A phenylalanine in a loop of the Mug135-like C-terminal domain-containing protein from Laccaria is the most distinctive residue of the site considered here. Its ring and the aliphatic side chains of a nearby helix offer a hydrophobic surface to the binder, a 119-residue nanobody. All structures and binding effects described below are computational predictions, not measurements.

Target sequence: MEFLFSSRQTGLLQQIRRSQQQIYRLQANFARRRNAASGDGSASPFITVCFINGDDPTAKGLPPLQSVADVDNLSEADAMAYLTGYGFKDVPDDAVTRRGLIKIAIGSFEVLER

Starting nanobody: QVQLAETGGGLVQPGGARTLSCAASESISKVLLMGWYRQAPGKPRELVAEIIFDIILDYGDSLKGRFTISRDNAANTVNLQMNNLAPEDTALYYCNAIILRGEGFDAYWGQGTQVTVSS

Computed backbone of the complex, before any changes:
Amino acid sequence: MEFLFSSRQTGLLQQIRRSQQQIYRLQANFARRRNAASGDGSASPFITVCFINGDDPTAKGLPPLQSVADVDNLSEADAMAYLTGYGFKDVPDDAVTRRGLIKIAIGSFEVLER
Amino acid sequence: QVQLAETGGGLVQPGGARTLSCAASESISKVLLMGWYRQAPGKPRELVAEIIFDIILDYGDSLKGRFTISRDNAANTVNLQMNNLAPEDTALYYCNAIILRGEGFDAYWGQGTQVTVSS
């Protein structure tokens, strides 16, 4: 019954969802760019990069990632939860590569070659 | 060493479209992040779009939804579809790839492909 009600209401809900997704992406990009300027995070702690759905990882019970060392020290379960929240489907089996993906996702990687 | 090869640049009229392609010389499984940047003369390099696997991380703020990044894993390419081009889009467009090497990250840049928008 309700599925036949307003196509205008369905269109407005889709527009609201698209706007929320754009806002989440912009917020995550701001955090990533800020973190990219923070080296390894030891002197200038990384700020939170929220998940693709807008969730704060620490509000979901995950350990905060304020430095490269924090990423390297994640348990496998927490590393997988971070990767899932950032939208990765088929993660590598290698633990070093998984941490590398998390570092990229939070903007905490350094460019070594040009 | 990873080699990146950009194609698809050239002259285009205002309102026109272009697809840029960036081919990587190594398997995509080693390339964690790929993206497009551009640099106009006298301006800083700016992000156009970046993608990790098939997840779009960002588009540059100035693009106004006119550009779309996509990844073709079978071809090891990342493509940039550019629509409704304007003179302010004139720039040297660079492909970038980030690869995990041991505990560090290596970045590679292509030579760039020129896109020139003029009447």
């Amino acid at each position: 019954m309700e599925f036949l009600f307003s196509s205008r209401q369905t269109g407005l809900l889709q527009q609201i969802r698209r706007s929320q997704q754009q806002i989440y992406r912009l917020q995550a990009n701001f955090a990533r760019r800020r973190n990219a300027a923070s080296g390894d995070g030891s002197a200038s702690p990384f700020i939170t990069v929220c998940f693709i759905n807008g969730d704060d990882p620490t509000a979901k019970g995950l350990p905060p990632l304020q430095s490269v060392a924090d990423v390297d020290n994640l348990s496998e379960a927490d590393a997988m939860a971070y990767l899932t929240g950032y939208g990765f489907k088929d993660v590598p089996d290698d633990a070093v590569t998984r941490r590398g993906l998390i570092k990229i996702a939070i903007g905490s990687f350094e460019v070594l070659e040009r | 060493q990873v080699q990146l090869a950009e194609t698809g640049g050239g002259l285009v009229q205002p309102g026109g479209a272009r697809t840029l392609s960036c081919a990587a010389s190594e398997s995509i499984s080693k390339v964690l992040l790929m993206g497009w940047y551009r640099q106009a003369p006298g301006k800083p390099r700016e992000l156009v779009a970046e993608i990790i696997f098939d997840i779009i991380l960002d588009y540059g703020d100035s693009l106004k939804g006119r550009f779309t990044i996509s990844r073709d894993n079978a071809a090891n390419t990342v493509n940039l579809q550019m629509n409704n081009l304007a003179p302010e889009d004139t720039a040297l467009y660079y492909c970038n790839a980030i690869i995990l090497r041991g505990e560090g990250f290596d970045a590679y840049w292509g030579q760039g492909t020129q896109v020139t928008v003029s009447s």

Residues are numbered sequentially along each chain, not by an antibody scheme. At the outset, the binder's CDR2 places Ile52, Phe53 and Ile55 against that phenylalanine, Phe88, while Leu32 and Leu33 of CDR1 rest on the target's Ile104. CDR3 contributes Ile98, Leu100 and Phe105. Each round is compared with the parent sequence, the best design up to that point.

Round 1 changes Ile56 to Val, which may render the binder less potent than the parent sequence. No reliable bound arrangement is found for the variant. This CDR2 isoleucine has no stable contact with the target, so the contacts do not explain the cost of shortening it.

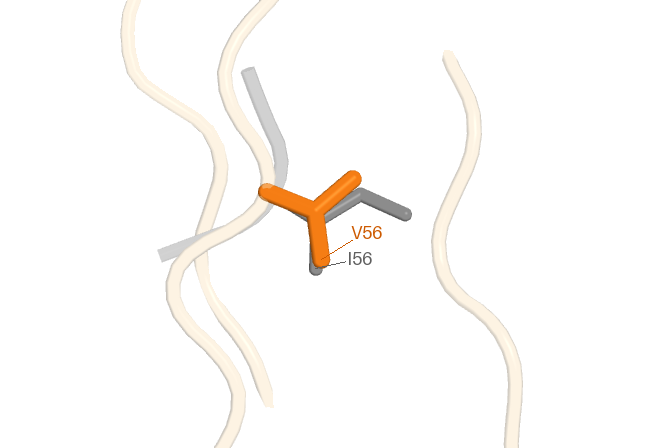
Ile56 to Val, with the old side chain in gray and the new in orange; target residues, blue in the close-ups, are too distant to be drawn here. Dashes in these pictures mark polar contacts in a single prediction; the text counts only contacts that most of the models share.

In round 2 the binder is modified through Leu57 to Val and Asp58 to His, and its predicted affinity falls. The complex can no longer be modelled with confidence. In CDR2 of the parent sequence, Leu57 only grazes the target, whereas Asp58 hydrogen-bonds to the target's Asn29 and forms a salt bridge with its Arg33. Losing the carboxylate may matter, but the two mutations cannot be separated.

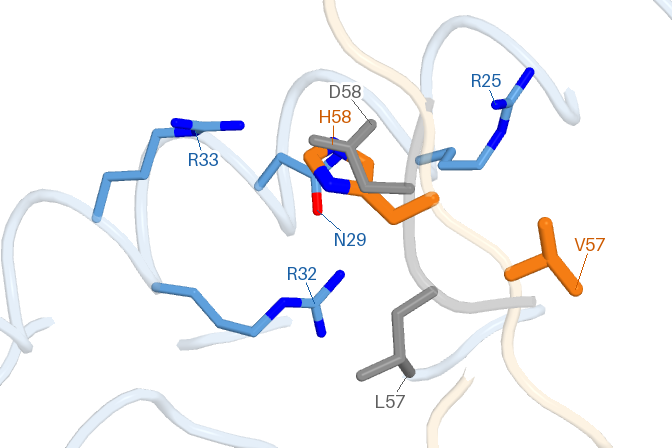
Leu57 to Val and Asp58 to His, laid onto the earlier pose, with the target's Arg25, Asn29, Arg32 and Arg33.

The Gly104 to Leu form of round 3 is predicted to perform on a par with the parent sequence. The CDR3 glycine scarcely reaches the target's Leu112; leucine packs against it, and the binder's Phe105 extends to the target's Glu110 and Val111. The added contact brings no clear benefit, and the mutation is not retained.

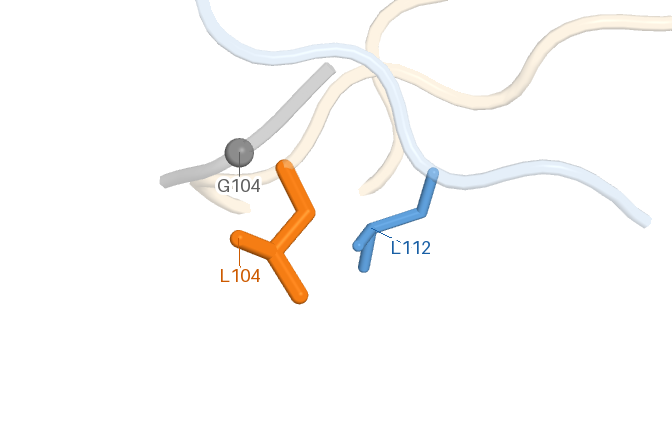
Gly104 to Leu beside the target's Leu112.

Computationally, the binder carrying Gly102 to Ser in round 4 binds unfavorably compared with the parent sequence. Its position on the target becomes uncertain. Gly102 only brushes the target's Val96, so one possibility is that CDR3 relies on glycine's backbone freedom here.

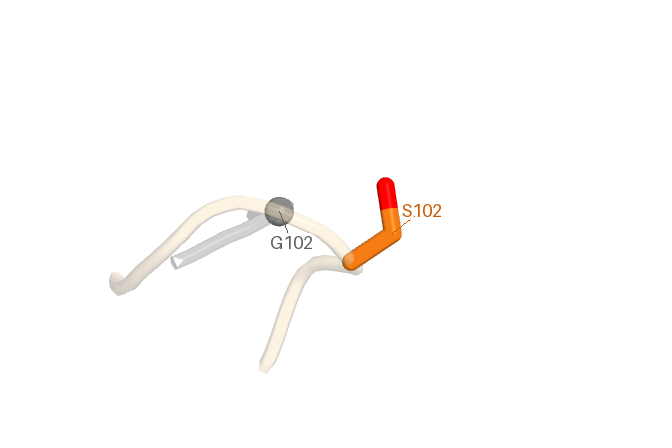
Gly102 to Ser, laid onto the earlier pose, with no target residue near enough to be drawn.

Round 5 changes Phe105 to Tyr, which is expected to make the binder less potent. The phenylalanine lies against the target's Gly100, Lys103, Ile104 and Phe109, and its backbone hydrogen-bonds to that of Leu112. With tyrosine, no dependable complex emerges. A hydroxyl may be awkward among these largely nonpolar contacts, at least in this parent sequence.

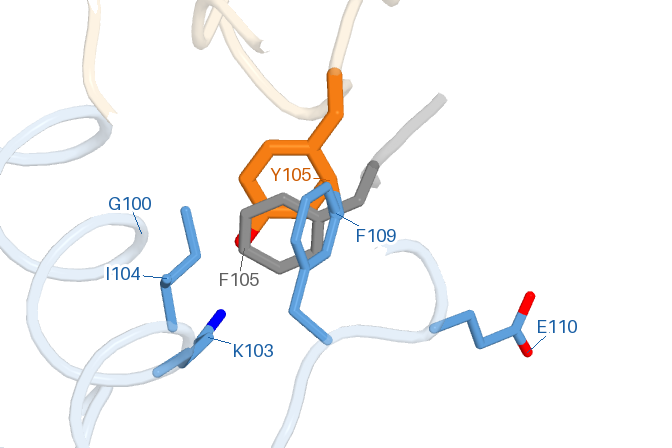
Phe105 to Tyr with the target's Gly100, Lys103, Ile104, Phe109 and Glu110.

Through Glu103 to Ile, round 6 removes a charge from CDR3, and modelled affinity falls. The glutamate has no lasting contact with the target, yet the variant fails to settle convincingly on it. The contacts offer no explanation.

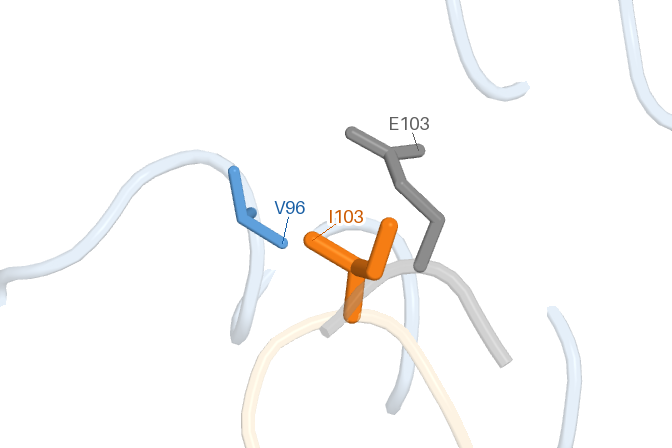
Glu103 to Ile near the target's Val96.

In round 7, the Asp58 to Leu form is computed to perform worse than the parent sequence. It has no well-defined binding mode. Leucine can supply neither the hydrogen bond to the target's Asn29 nor the salt bridge to its Arg33, which suggests that these polar contacts help to hold the starting design in place.

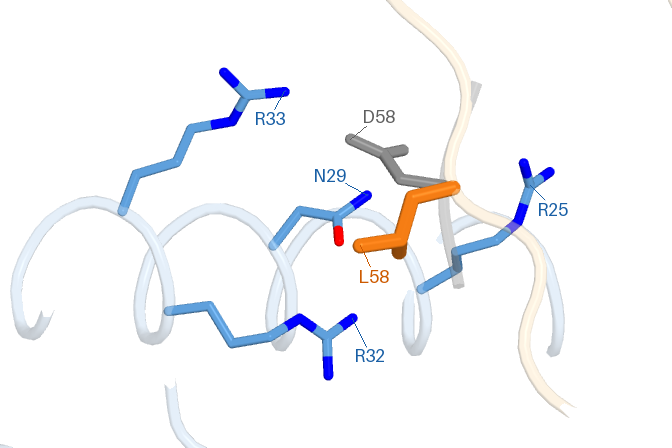
Asp58 to Leu, laid onto the earlier pose, with the target's Arg25, Asn29, Arg32 and Arg33.

The binder of round 8, carrying Leu32 to Ile and Ala107 to Val, binds unfavorably by computation. It cannot be placed reliably. Leu32 of CDR1 ordinarily packs against the target's Leu101 and Ile104, while Ala107 of CDR3 lightly touches its Val111 and Arg114. Both replacements branch close to the backbone, and either could disturb the fit.

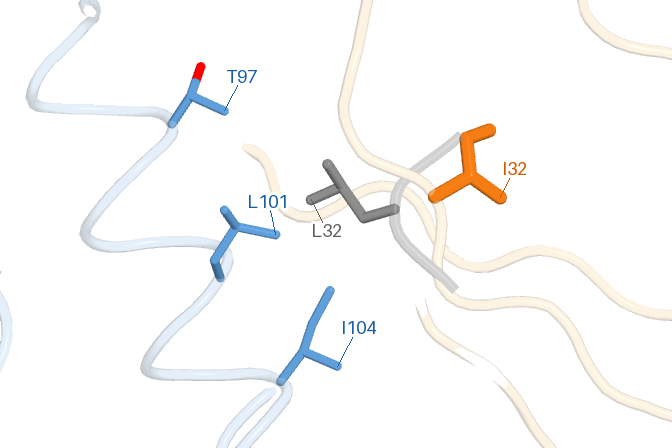
Leu32 to Ile, laid onto the earlier pose, with the target's Thr97, Leu101 and Ile104.

Leu100 to Trp, in round 9, may leave the binder less potent than the parent sequence. The CDR3 leucine sits on the target's helical Val96 and Thr97, and no trustworthy arrangement is obtained with tryptophan. The indole is plausibly too bulky for this spot.

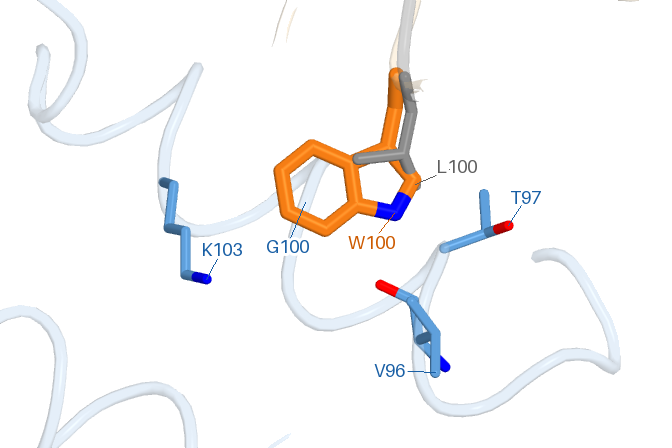
Leu100 to Trp with the target's Val96, Thr97, Gly100 and Lys103.

Round 10 modifies the binder through Gly102 to Arg and Phe105 to Tyr, and predicted affinity drops. The bound structure is again uncertain. Both positions have already fared poorly when mutated singly in this parent sequence, and the arginine does not rescue the tyrosine. The starting design still stands.

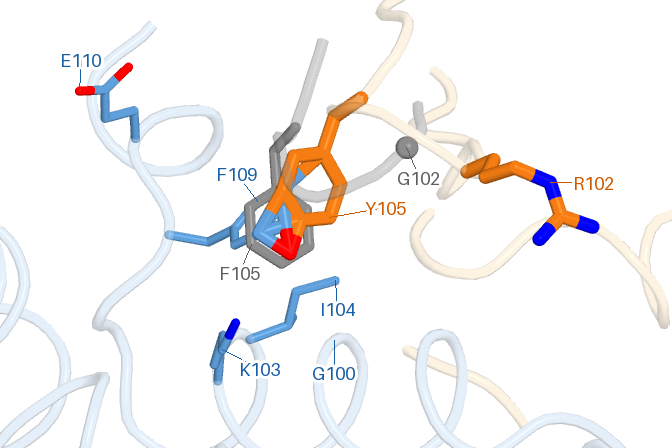
Gly102 to Arg and Phe105 to Tyr, with the target's Gly100, Lys103, Ile104, Phe109 and Glu110.

The form bearing Phe53 to Tyr and Gly104 to Leu, in round 11, is predicted to perform better than the parent sequence, and replaces it. Tyr53 keeps the packing against the target's Phe88 and Leu101, and Leu104 meets its Leu112. The binder's Ile56 now reaches the target's Phe88 and Ala105, while its Leu32 and Ile52 lose touch with Leu101. Since Gly104 to Leu alone was neutral, the tyrosine appears to make the difference, at least in this pairing. Its hydroxyl may suit the polar edge of the Phe88 loop.

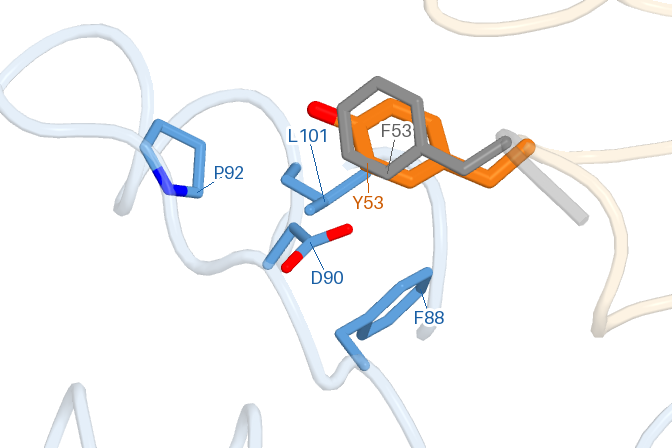
Phe53 to Tyr with the target's Phe88, Asp90, Pro92 and Leu101.

Computationally, the binder carrying Ile98 to Leu and Asp106 to Ser in round 12 binds comparably to the new parent sequence. Leucine preserves the packing on the target's Phe109, and serine, like aspartate, only skims its Val111 and Leu112. Hydrogen bonds appear from the binder's Tyr53 and Phe105 to the target backbone at Asp90 and Glu110, respectively, without evident gain. Neither mutation is kept.

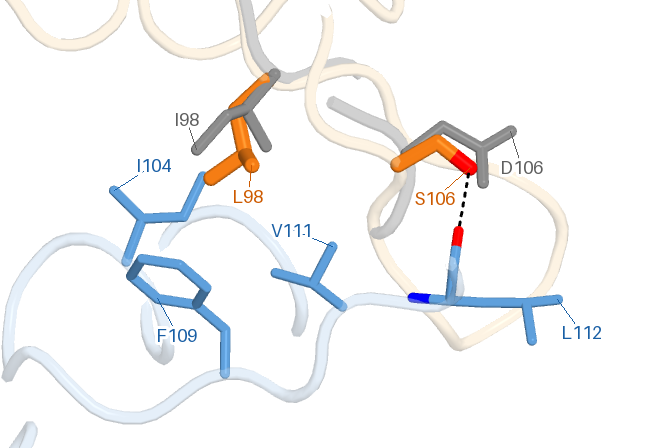
Ile98 to Leu and Asp106 to Ser, with the target's Ile104, Phe109, Val111 and Leu112.

Round 13 returns to Phe105 to Tyr, which may leave the binder about as potent as the parent sequence. Tyrosine gives up contact with the target's Lys103 but preserves the remaining packing and the backbone hydrogen bond to Leu112. The penalty of round 5 thus depends on context, perhaps because the present sequence is better anchored elsewhere. Phenylalanine stays.

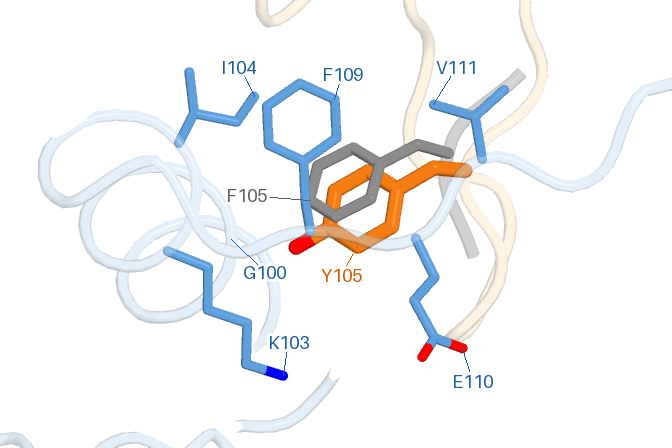
Phe105 to Tyr with the target's Gly100, Lys103, Ile104, Phe109, Glu110 and Val111.

It is through Ile52 to Leu that the binder is modified in round 14, and its predicted affinity rises sharply. Isoleucine touches the target's Phe88 and Ile104; leucine reaches its Leu101 and Ala105 as well. The binder's Leu32 also closes onto the target's Gly100 and Leu101, although Ile56 withdraws and Leu57 loses a backbone hydrogen bond to the target's Asn29. The two side chains are isomers, so the advantage probably lies in shape: branching farther from the backbone seems to let leucine fill the space between loop and helix. This variant becomes the parent sequence.

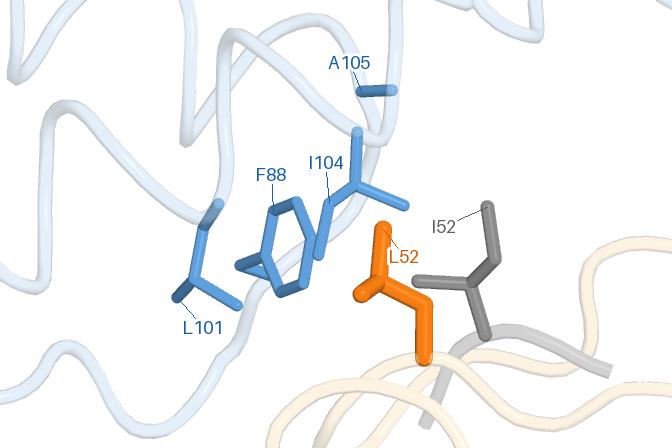
Ile52 to Leu with the target's Phe88, Leu101, Ile104 and Ala105.

The Leu33 to Met and Asp58 to Trp form of round 15 is expected to perform on a par with the parent sequence. Methionine maintains the contact with the target's Ile104. Tryptophan forfeits salt bridges to the target's Arg25 and Arg33 and the hydrogen bond to its Asn29, and instead lies along Arg25, Leu26 and Asn29. The binder's Asp106 meanwhile pairs with the target's Arg114. These new contacts may offset the loss, and the aspartate at 58 is evidently dispensable in this setting. The parent sequence is unchanged.

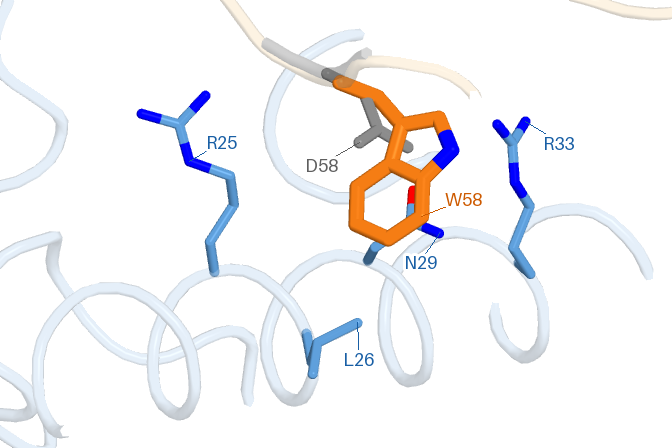
Asp58 to Trp with the target's Arg25, Leu26, Asn29 and Arg33.

In round 16, the binder carrying Leu52 to Thr and Asp54 to Gln is computed to bind less favorably than the parent sequence. Gln54 retains the aspartate's hydrogen bonds to the target backbone at Lys89 and Asp90. The small, polar Thr52, however, touches only Phe88, abandoning the target's Leu101, Ile104 and Ala105. That lost packing is the likelier cause, though it is not tested in isolation.

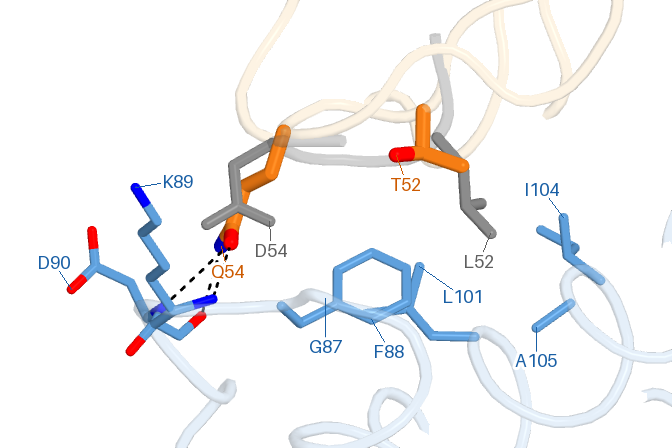
Leu52 to Thr and Asp54 to Gln, with the target's Phe88, Lys89, Asp90, Leu101, Ile104 and Ala105.

Ser29 to Gly, in round 17, may render the binder more potent, and it enters the parent sequence. Neither residue makes a persistent contact with the target, so the contacts do not account for the gain. Glycine might allow CDR1 a more comfortable backbone conformation.

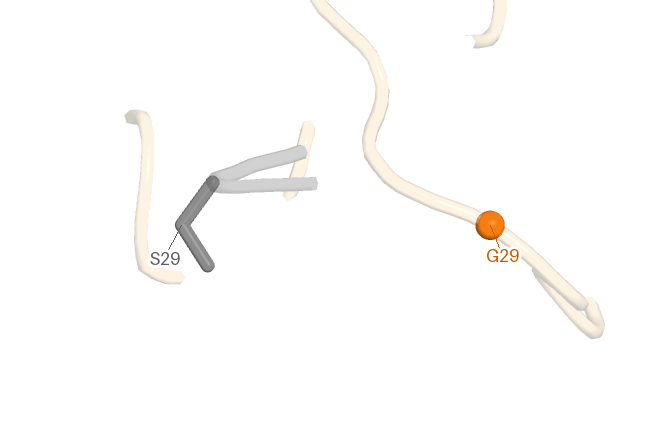
Ser29 to Gly, with the old binder laid onto the new pose and no target residue near enough to be drawn.

Round 18 modifies the binder through Ile55 to Thr, and its modelled affinity falls. Threonine still packs on the target's Gly87 and Phe88 and adds a hydrogen bond to the Gly87 backbone, while the binder's Asp54 is relieved of a close approach to the like-charged Asp90 of the target. The larger nonpolar surface of isoleucine is apparently worth more than these polar gains, and it is retained.

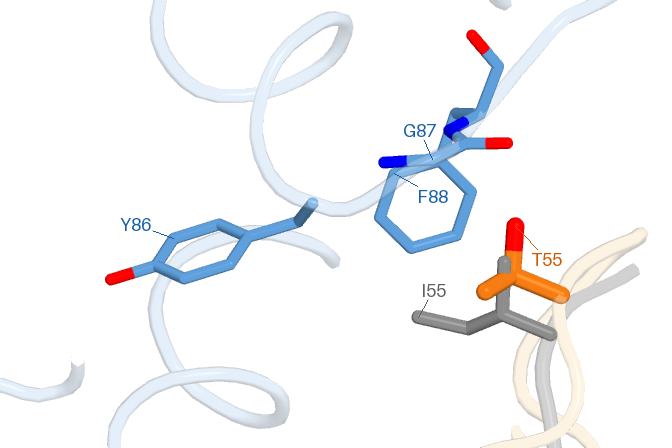
Ile55 to Thr with the target's Tyr86, Gly87 and Phe88.

The best design overall is that of round 17, which carries Ser29 to Gly, Ile52 to Leu, Phe53 to Tyr and Gly104 to Leu. It is predicted to bind far better than the starting nanobody, with a confidently modelled interface.

Final sequence: QVQLAETGGGLVQPGGARTLSCAASESIGKVLLMGWYRQAPGKPRELVAEILYDIILDYGDSLKGRFTISRDNAANTVNLQMNNLAPEDTALYYCNAIILRGELFDAYWGQGTQVTVSS

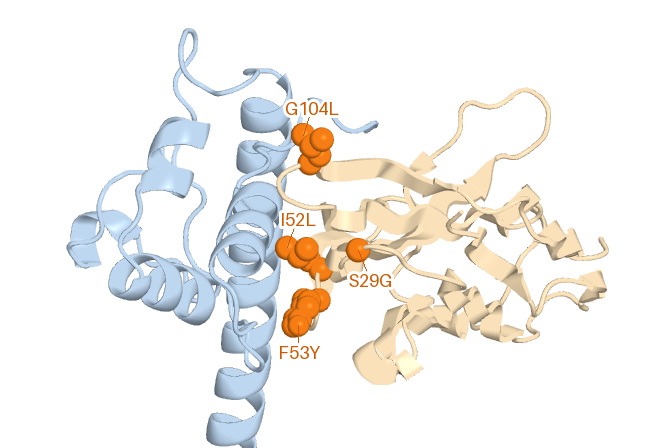
The final complex, with the target in pale blue, the binder in pale orange and side chains that differ from the start as orange spheres.

The predictions favor, above all, close hydrophobic packing between the target's Phe88 and the helix bearing Leu101 and Ile104. On the binder, this means leucine at 52, tyrosine at 53 and isoleucine at 55, supported by Leu32 and by leucine or perhaps methionine at 33. CDR3 extends the interface with an aromatic ring at 105, where phenylalanine is the safer choice, and with moderately sized aliphatic residues at 98 and 100. At the rim, the binder's Lys30 pairs with the target's Asp94, Asp54 hydrogen-bonds to the Phe88 loop, and Asp58 engages the target's Asn29 and Arg33, although tryptophan at 58 is tolerated in one later combination. Glycine is preferred at binder position 29, despite making no steady contact.

The predictions disfavor threonine at binder position 55 and probably at 52. In the starting background they also disfavor tryptophan at 100, leucine at 58, and the replacements tried for Ile56, Gly102 and Glu103, which have little or no contact with the target. Extra hydrogen bonds do not reliably improve the predicted binding; the largest gain comes from a nonpolar side chain that appears better shaped for the site.